The target is a STAS domain-containing protein from Actinomycetes.

Target sequence: MNTELTLDQTRSDDGALALAATGEIDLSNVGIFTAGLEAALRQTGDVLTVDLTEVNYLDSAAINALFLHADQIRIVANRLLNAILTLSGLADLVPVDIVGGSPT

Starting minibinder: SREELRRLIYLFLKRQAETAARHFGGEVAELAGELTEENMDETVRRLIEAVSRESPEAGRNFRAMFENLMRHLQ

All structures and outcomes here are computed by a structural model, so they are plausible predictions that remain unmeasured.

Problem: L69, in the binder's fourth helix, rests against the target's L87. How does L69->K compare with the parent sequence, meaning the best design so far?

Solution: Predicted affinity falls sharply, and the edit is dropped. The model cannot reliably place this variant on the target. Lysine probably brings a charge where L87 favors a nonpolar partner.

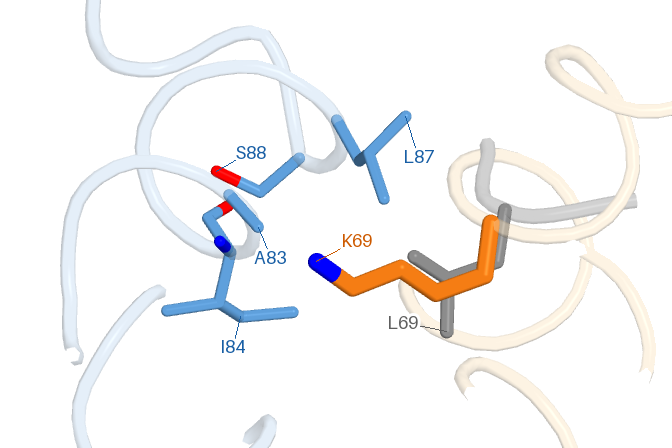
L69->K is overlaid on the parent's pose near target I84, L87 and S88, with the old side chain gray, the new one orange and target residues blue. Dashes in these pictures mark polar contacts in a single prediction; the text goes by what most predictions agree on, which may be fewer bonds.

Problem: L8, in the binder's first helix, only grazes target A83. What does L8->E do?

Solution: It brings a large fall in predicted affinity and is discarded. No dependable binding arrangement emerges. So light a contact explains little, though a carboxylate may be costly to bury beside alanine.

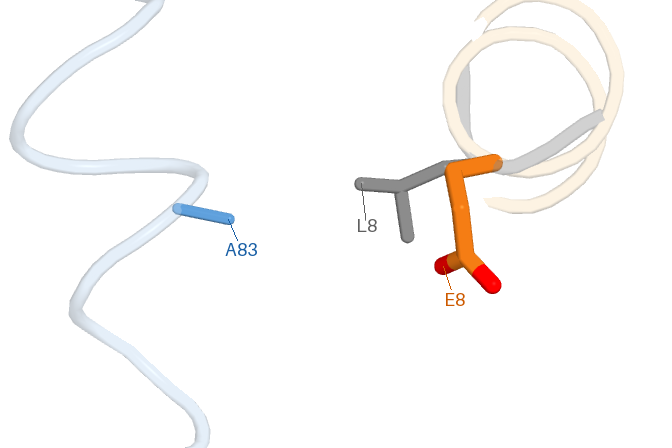
L8->E is overlaid on the parent's pose beside target A83.

Problem: In the first helix, binder F12 lies against target Y57, L58, D59 and I84. In the fourth, E57 brushes target N64, and N68 touches target S88 and hydrogen-bonds to its backbone. What follows from F12->L + E57->Q + N68->L?

Solution: Predicted affinity rises, and this variant becomes the parent sequence. L12 keeps only the I84 contact, Q57 has no lasting partner, and L68 touches S88 without the hydrogen bond. Binder L8 now packs against target A83 and L87, and binder H23 reaches target S28. A smaller residue 12 may let the helix settle differently, but the edits' contributions cannot be separated here.

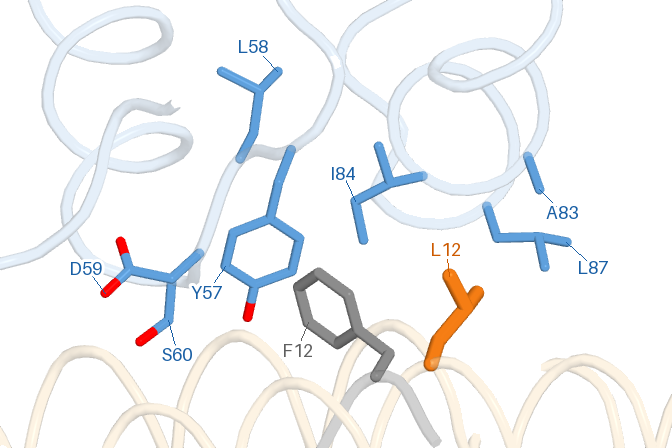
F12->L is shown with target Y57, L58, D59 and I84.

Problem: Binder I9 skims target L87, L12 contacts target I84, and R22 has no regular partner on the target. How does I9->M + L12->M + R22->A fare?

Solution: Predicted affinity falls a long way, so the parent sequence stays. The variant's placement is uncertain. Flexible methionines may fit this nonpolar patch less snugly, though any of the edits could be responsible.

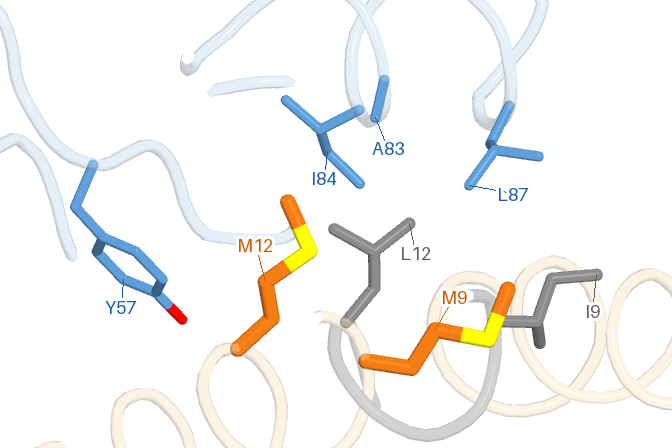
L12->M and I9->M are shown near target A83, I84 and L87.

Problem: Binder N61, in the fourth helix, sits against target S60, A61 and N64, while R22 makes no lasting contact. What comes of R22->H + N61->M?

Solution: The pair is rejected after a steep fall in predicted affinity. The model finds no convincing complex. Methionine may be too long and nonpolar for this compact, partly polar site, but its effect is entangled with that of H22.

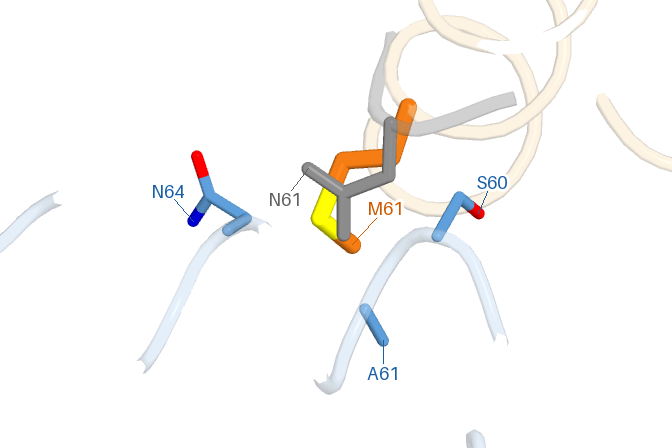
N61->M is shown with target S60, A61 and N64.

Problem: Binder L69 leans on target L87. What is the effect of L69->A?

Solution: Predicted affinity falls heavily, and leucine stays. The binder no longer docks reliably. Alanine adds no charge, so together with the lysine result this suggests that the position needs leucine's nonpolar bulk, for reaching L87 or supporting the binder's own fold.

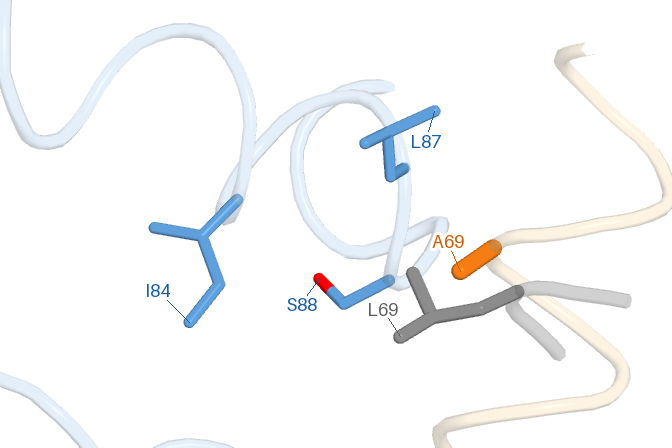
L69->A is shown near target I84, L87 and S88.

Problem: Binder M65, in the fourth helix, nestles against target S60, I63 and I84, and R22 has no settled contact. How does R22->I + M65->F compare?

Solution: A large fall in predicted affinity rules it out. F65 touches S60 and I84 but not I63, I22 meets target M1, and binder A58 meets target L27. A rigid ring may shift how the binder sits, although these contacts do not clearly explain the loss.

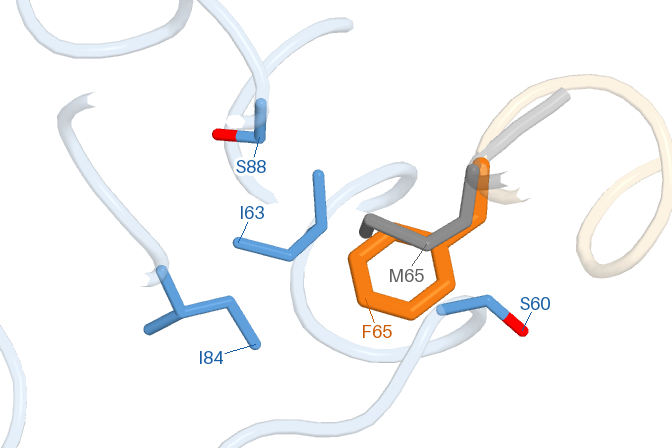
M65->F is shown with target S60, I63, I84 and S88.

Problem: Binder H72, near the end of the fourth helix, touches target L87 and hydrogen-bonds to its backbone. What happens with H72->P?

Solution: Predicted affinity falls drastically, and histidine is retained. The model cannot settle on a binding position. Proline cannot donate that hydrogen bond and tends to break helices, and both probably matter.

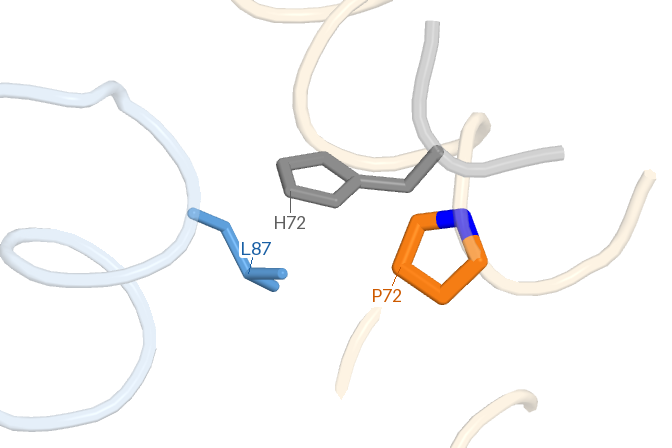
H72->P is shown beside target L87.

Problem: In the first helix, binder L8 contacts target A83 and L87, while T19 touches target D26 and Y57 and hydrogen-bonds to the latter. What does L8->F + T19->Y do?

Solution: The parent sequence stands, as predicted affinity falls far below it. There is no trustworthy complex to inspect. Either aromatic ring could crowd a site that held a smaller side chain.

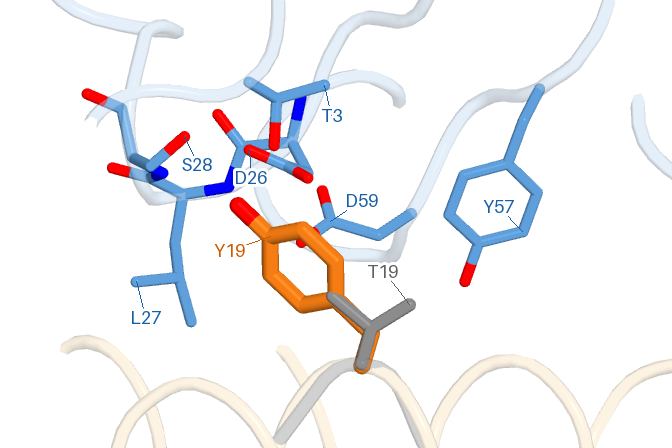
T19->Y is overlaid on the parent's pose near target D26, L27 and Y57.

Problem: Binder L68 rests on target S88. What is the result of L68->N, which restores the starting residue?

Solution: Predicted affinity rises, and the edit is carried forward. N68 keeps the contact and regains the hydrogen bond to the S88 backbone, which probably explains the gain, since leucine's side chain cannot form one. The earlier improvement therefore likely came from F12->L, E57->Q or both.

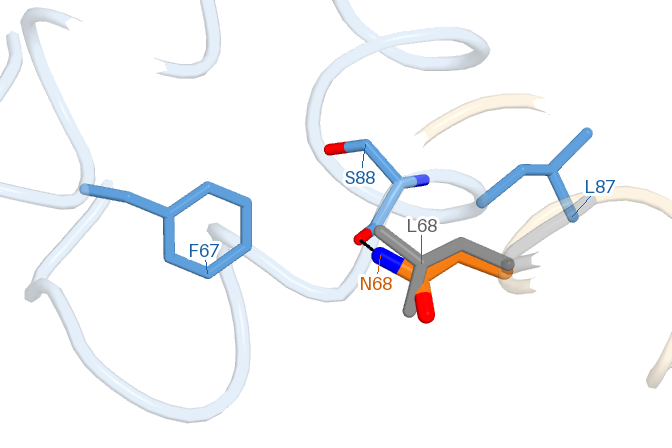
L68->N is shown with target F67, L87 and S88.

Problem: Binder L12 contacts target I84. R15, a turn further along, forms a salt bridge with target E24, lies against target Y57 and makes a backbone hydrogen bond to it. How does L12->S + R15->Q fare?

Solution: Predicted affinity falls steeply, and neither edit survives. The docking becomes unreliable. Serine offers I84 little nonpolar surface and glutamine has no charge to pair with E24, so either loss could be the cause.

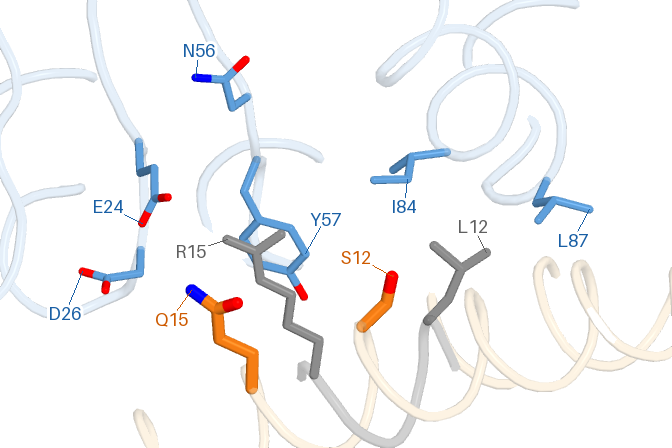
R15->Q and L12->S are shown near target E24, Y57 and I84.

Problem: Binder Q16, in the first helix, hydrogen-bonds to target Y57 and to the backbone of L58 and S60, and touches D59. Binder M65 contacts target S60, I63 and I84. What follows from Q16->N + M65->L?

Solution: With a rise in predicted affinity, this variant becomes the parent sequence. N16 keeps a backbone hydrogen bond to Y57 and bonds to both the backbone and side chain of S60. L65 touches S60 and I84 but not I63. The shorter amide may suit S60, and leucine has less flexibility to lose on binding, but neither edit is tested alone.

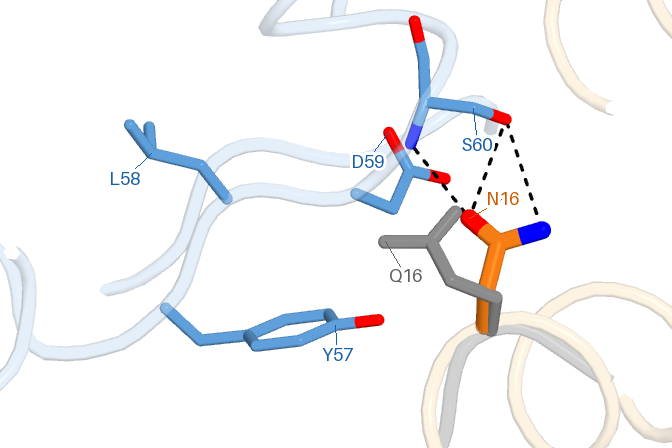
Q16->N is shown with target Y57, L58, D59 and S60.

Problem: Along the binder's fourth helix, N61 meets target S60, A61 and N64, L65 meets S60 and I84, and L69 meets L87. What comes of N61->R + L65->F + L69->V?

Solution: Predicted affinity falls by a wide margin, and the variant is set aside. Its position on the target is unresolved. Enlarging residues 61 and 65 while shortening 69 may spoil the fit of the whole helix face.

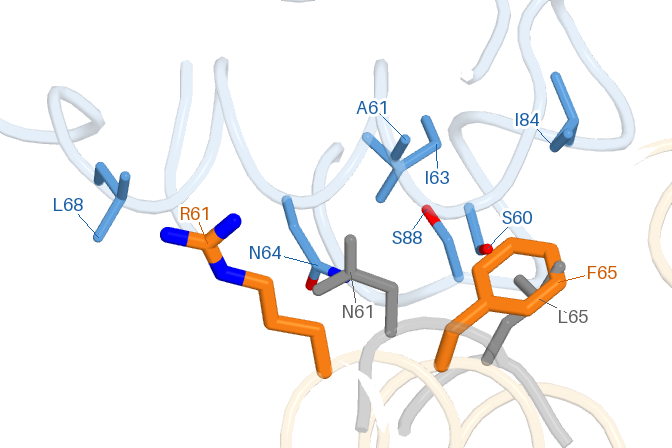
L65->F and N61->R are shown near target S60, N64 and I84.

Problem: Binder T19 touches target D26 and hydrogen-bonds to Y57. Binder Q57 just reaches target N64, and N61 lies against target S60, A61 and N64. How does T19->N + Q57->S + N61->I compare?

Solution: There is a large fall in predicted affinity, so the parent sequence holds. No credible complex forms in the model. Losing threonine's hydroxyl or placing isoleucine beside polar residues could each contribute.

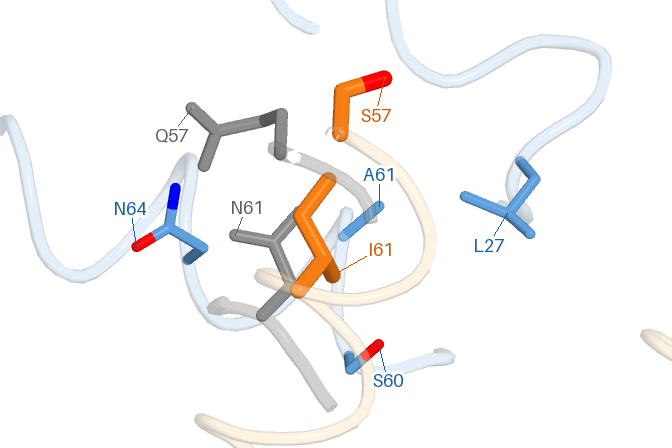
N61->I and Q57->S are shown near target S60, A61 and N64.

Problem: Binder H23, in the first helix, lies against L27 and S28 in a target loop. What does H23->W do?

Solution: Predicted affinity is essentially unchanged, and the parent sequence keeps its histidine. W23 touches the same residues. This spot probably has room for a larger ring but little more for it to grip.

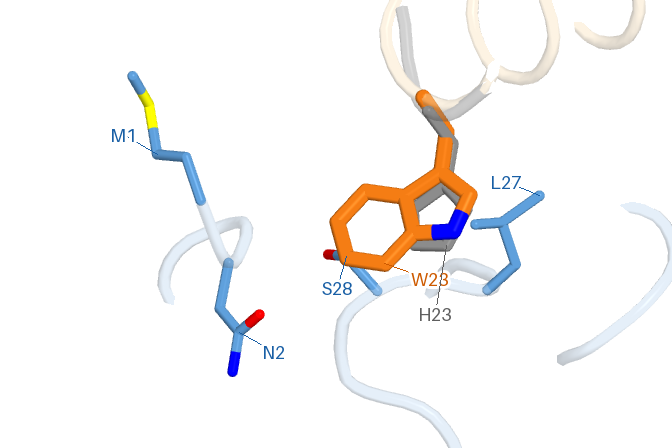
H23->W is shown with target L27 and S28.

Problem: Binder L8 contacts target A83 and L87. N68 and H72 touch target S88 and L87, respectively, each hydrogen-bonding to its partner's backbone. What happens with L8->Y + N68->E + H72->F?

Solution: Predicted affinity falls severely, and all are discarded. The model is unsure where the binder sits. Neither glutamate nor phenylalanine normally donates a side-chain hydrogen bond, and tyrosine may crowd A83, but the blame cannot be apportioned.

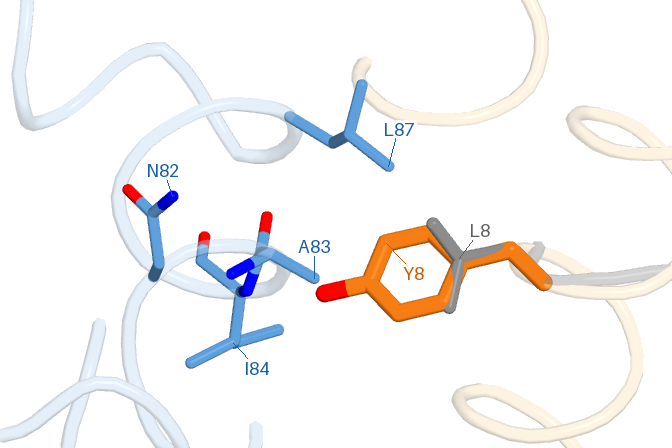
L8->Y is overlaid on the parent's pose near target A83, I84 and L87.

Problem: Binder I9 grazes target L87, L65 contacts target S60 and I84, and L69 rests on L87. What is the effect of I9->V + L65->K + L69->N?

Solution: The variant is dropped, with predicted affinity falling greatly. It finds no dependable seat on the target. Charged and polar groups facing I84 and L87 are a likely cause, consistent with the earlier losses on replacing L69.

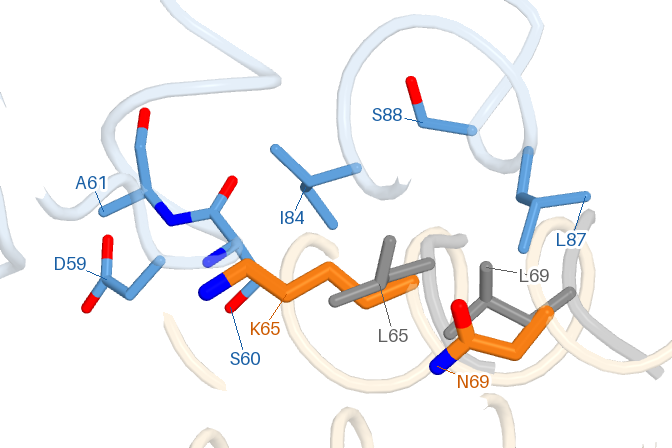
L65->K and L69->N are overlaid on the parent's pose near target S60, I84 and L87.

Problem: Binder L8 touches target A83 and L87, R15 engages target E24 and Y57, and L65 touches target S60 and I84. How does L8->K + R15->M + L65->H fare?

Solution: Predicted affinity falls sharply, leaving the parent sequence in place. The modelled arrangement is too uncertain to read. Methionine cannot form the salt bridge, and the other edits make nonpolar contacts polar, so several causes are plausible.

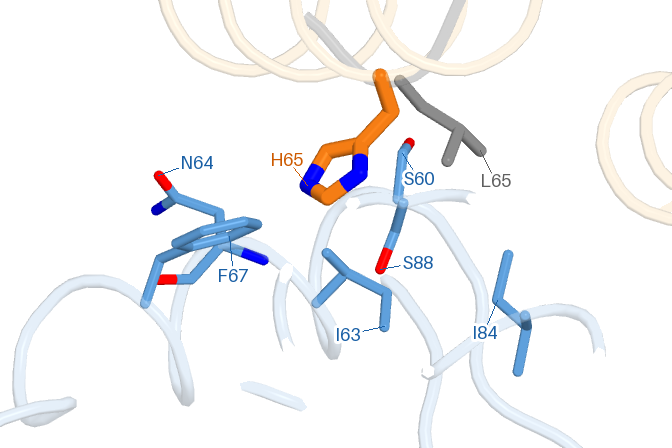
L65->H is overlaid on the parent's pose near target S60, I63 and I84.

Problem: In the first helix, binder R15 pairs with target E24 and contacts Y57, T19 meets target D26 and Y57, and H23 meets target L27 and S28. What follows from R15->D + T19->Y + H23->F?

Solution: A large fall in predicted affinity leaves this variant behind, with no reliable docking. Aspartate may repel E24, and tyrosine may crowd D26. Phenylalanine seems a less likely cause, since tryptophan is tolerated there.

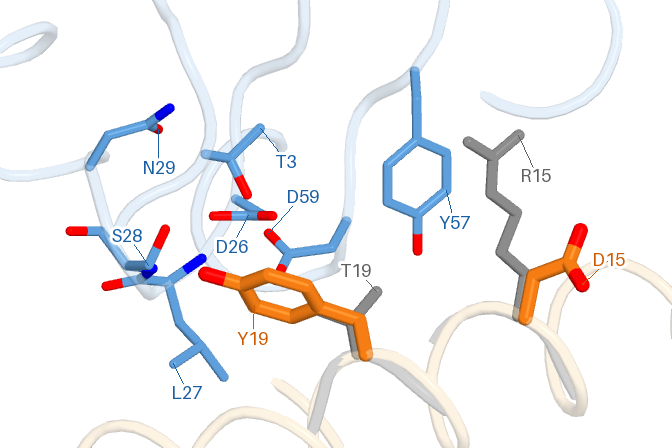
T19->Y and R15->D are overlaid on the parent's pose near target D26, Y57 and D59.

The best design overall carries F12->L + Q16->N + E57->Q + M65->L. Its predicted affinity is far above that of the start, and the model is confident about its interface.

Final sequence: SREELRRLIYLLLKRNAETAARHFGGEVAELAGELTEENMDETVRRLIEAVSRESPQAGRNFRALFENLMRHLQ

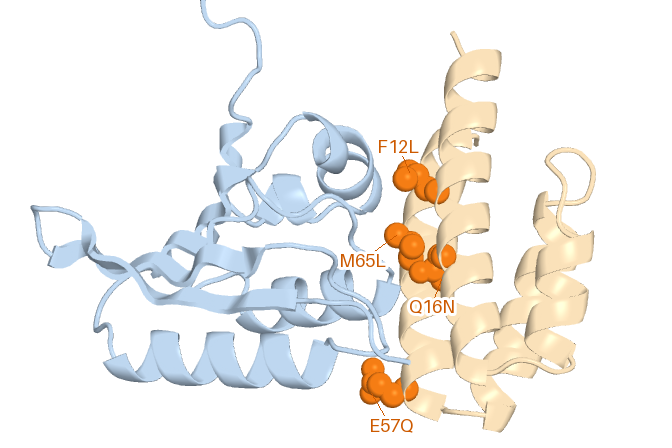
The whole final complex shows the target in pale blue and the binder in pale orange, with side chains that differ from the start as orange spheres.

The predictions favor a binder whose first and fourth helices cover the target's nonpolar A83, I84 and L87 with leucines, at binder positions 5, 8, 12, 65 and 69. Single edits give the clearest support for L8 and L69, while position 5 is untested.

Around that patch, they favor well-placed polar groups. Binder N68 and H72 hydrogen-bond to the backbone of target S88 and L87. Binder R15 supplies a positive charge for target E24, N16 a short amide for S60, T19 a hydroxyl for Y57, and N61 a compact polar side chain beside S60, A61 and N64. The evidence for these last four comes only from combined edits. Binder position 23 accepts histidine or tryptophan.

The predictions argue against charge at binder positions 8 and 69, shrinking 69, leucine at 68 and proline at 72. Less certainly, they also disfavor aromatic rings at 8, 19 and 65, polar residues at 12 and 65, and removing the positive charge at 15.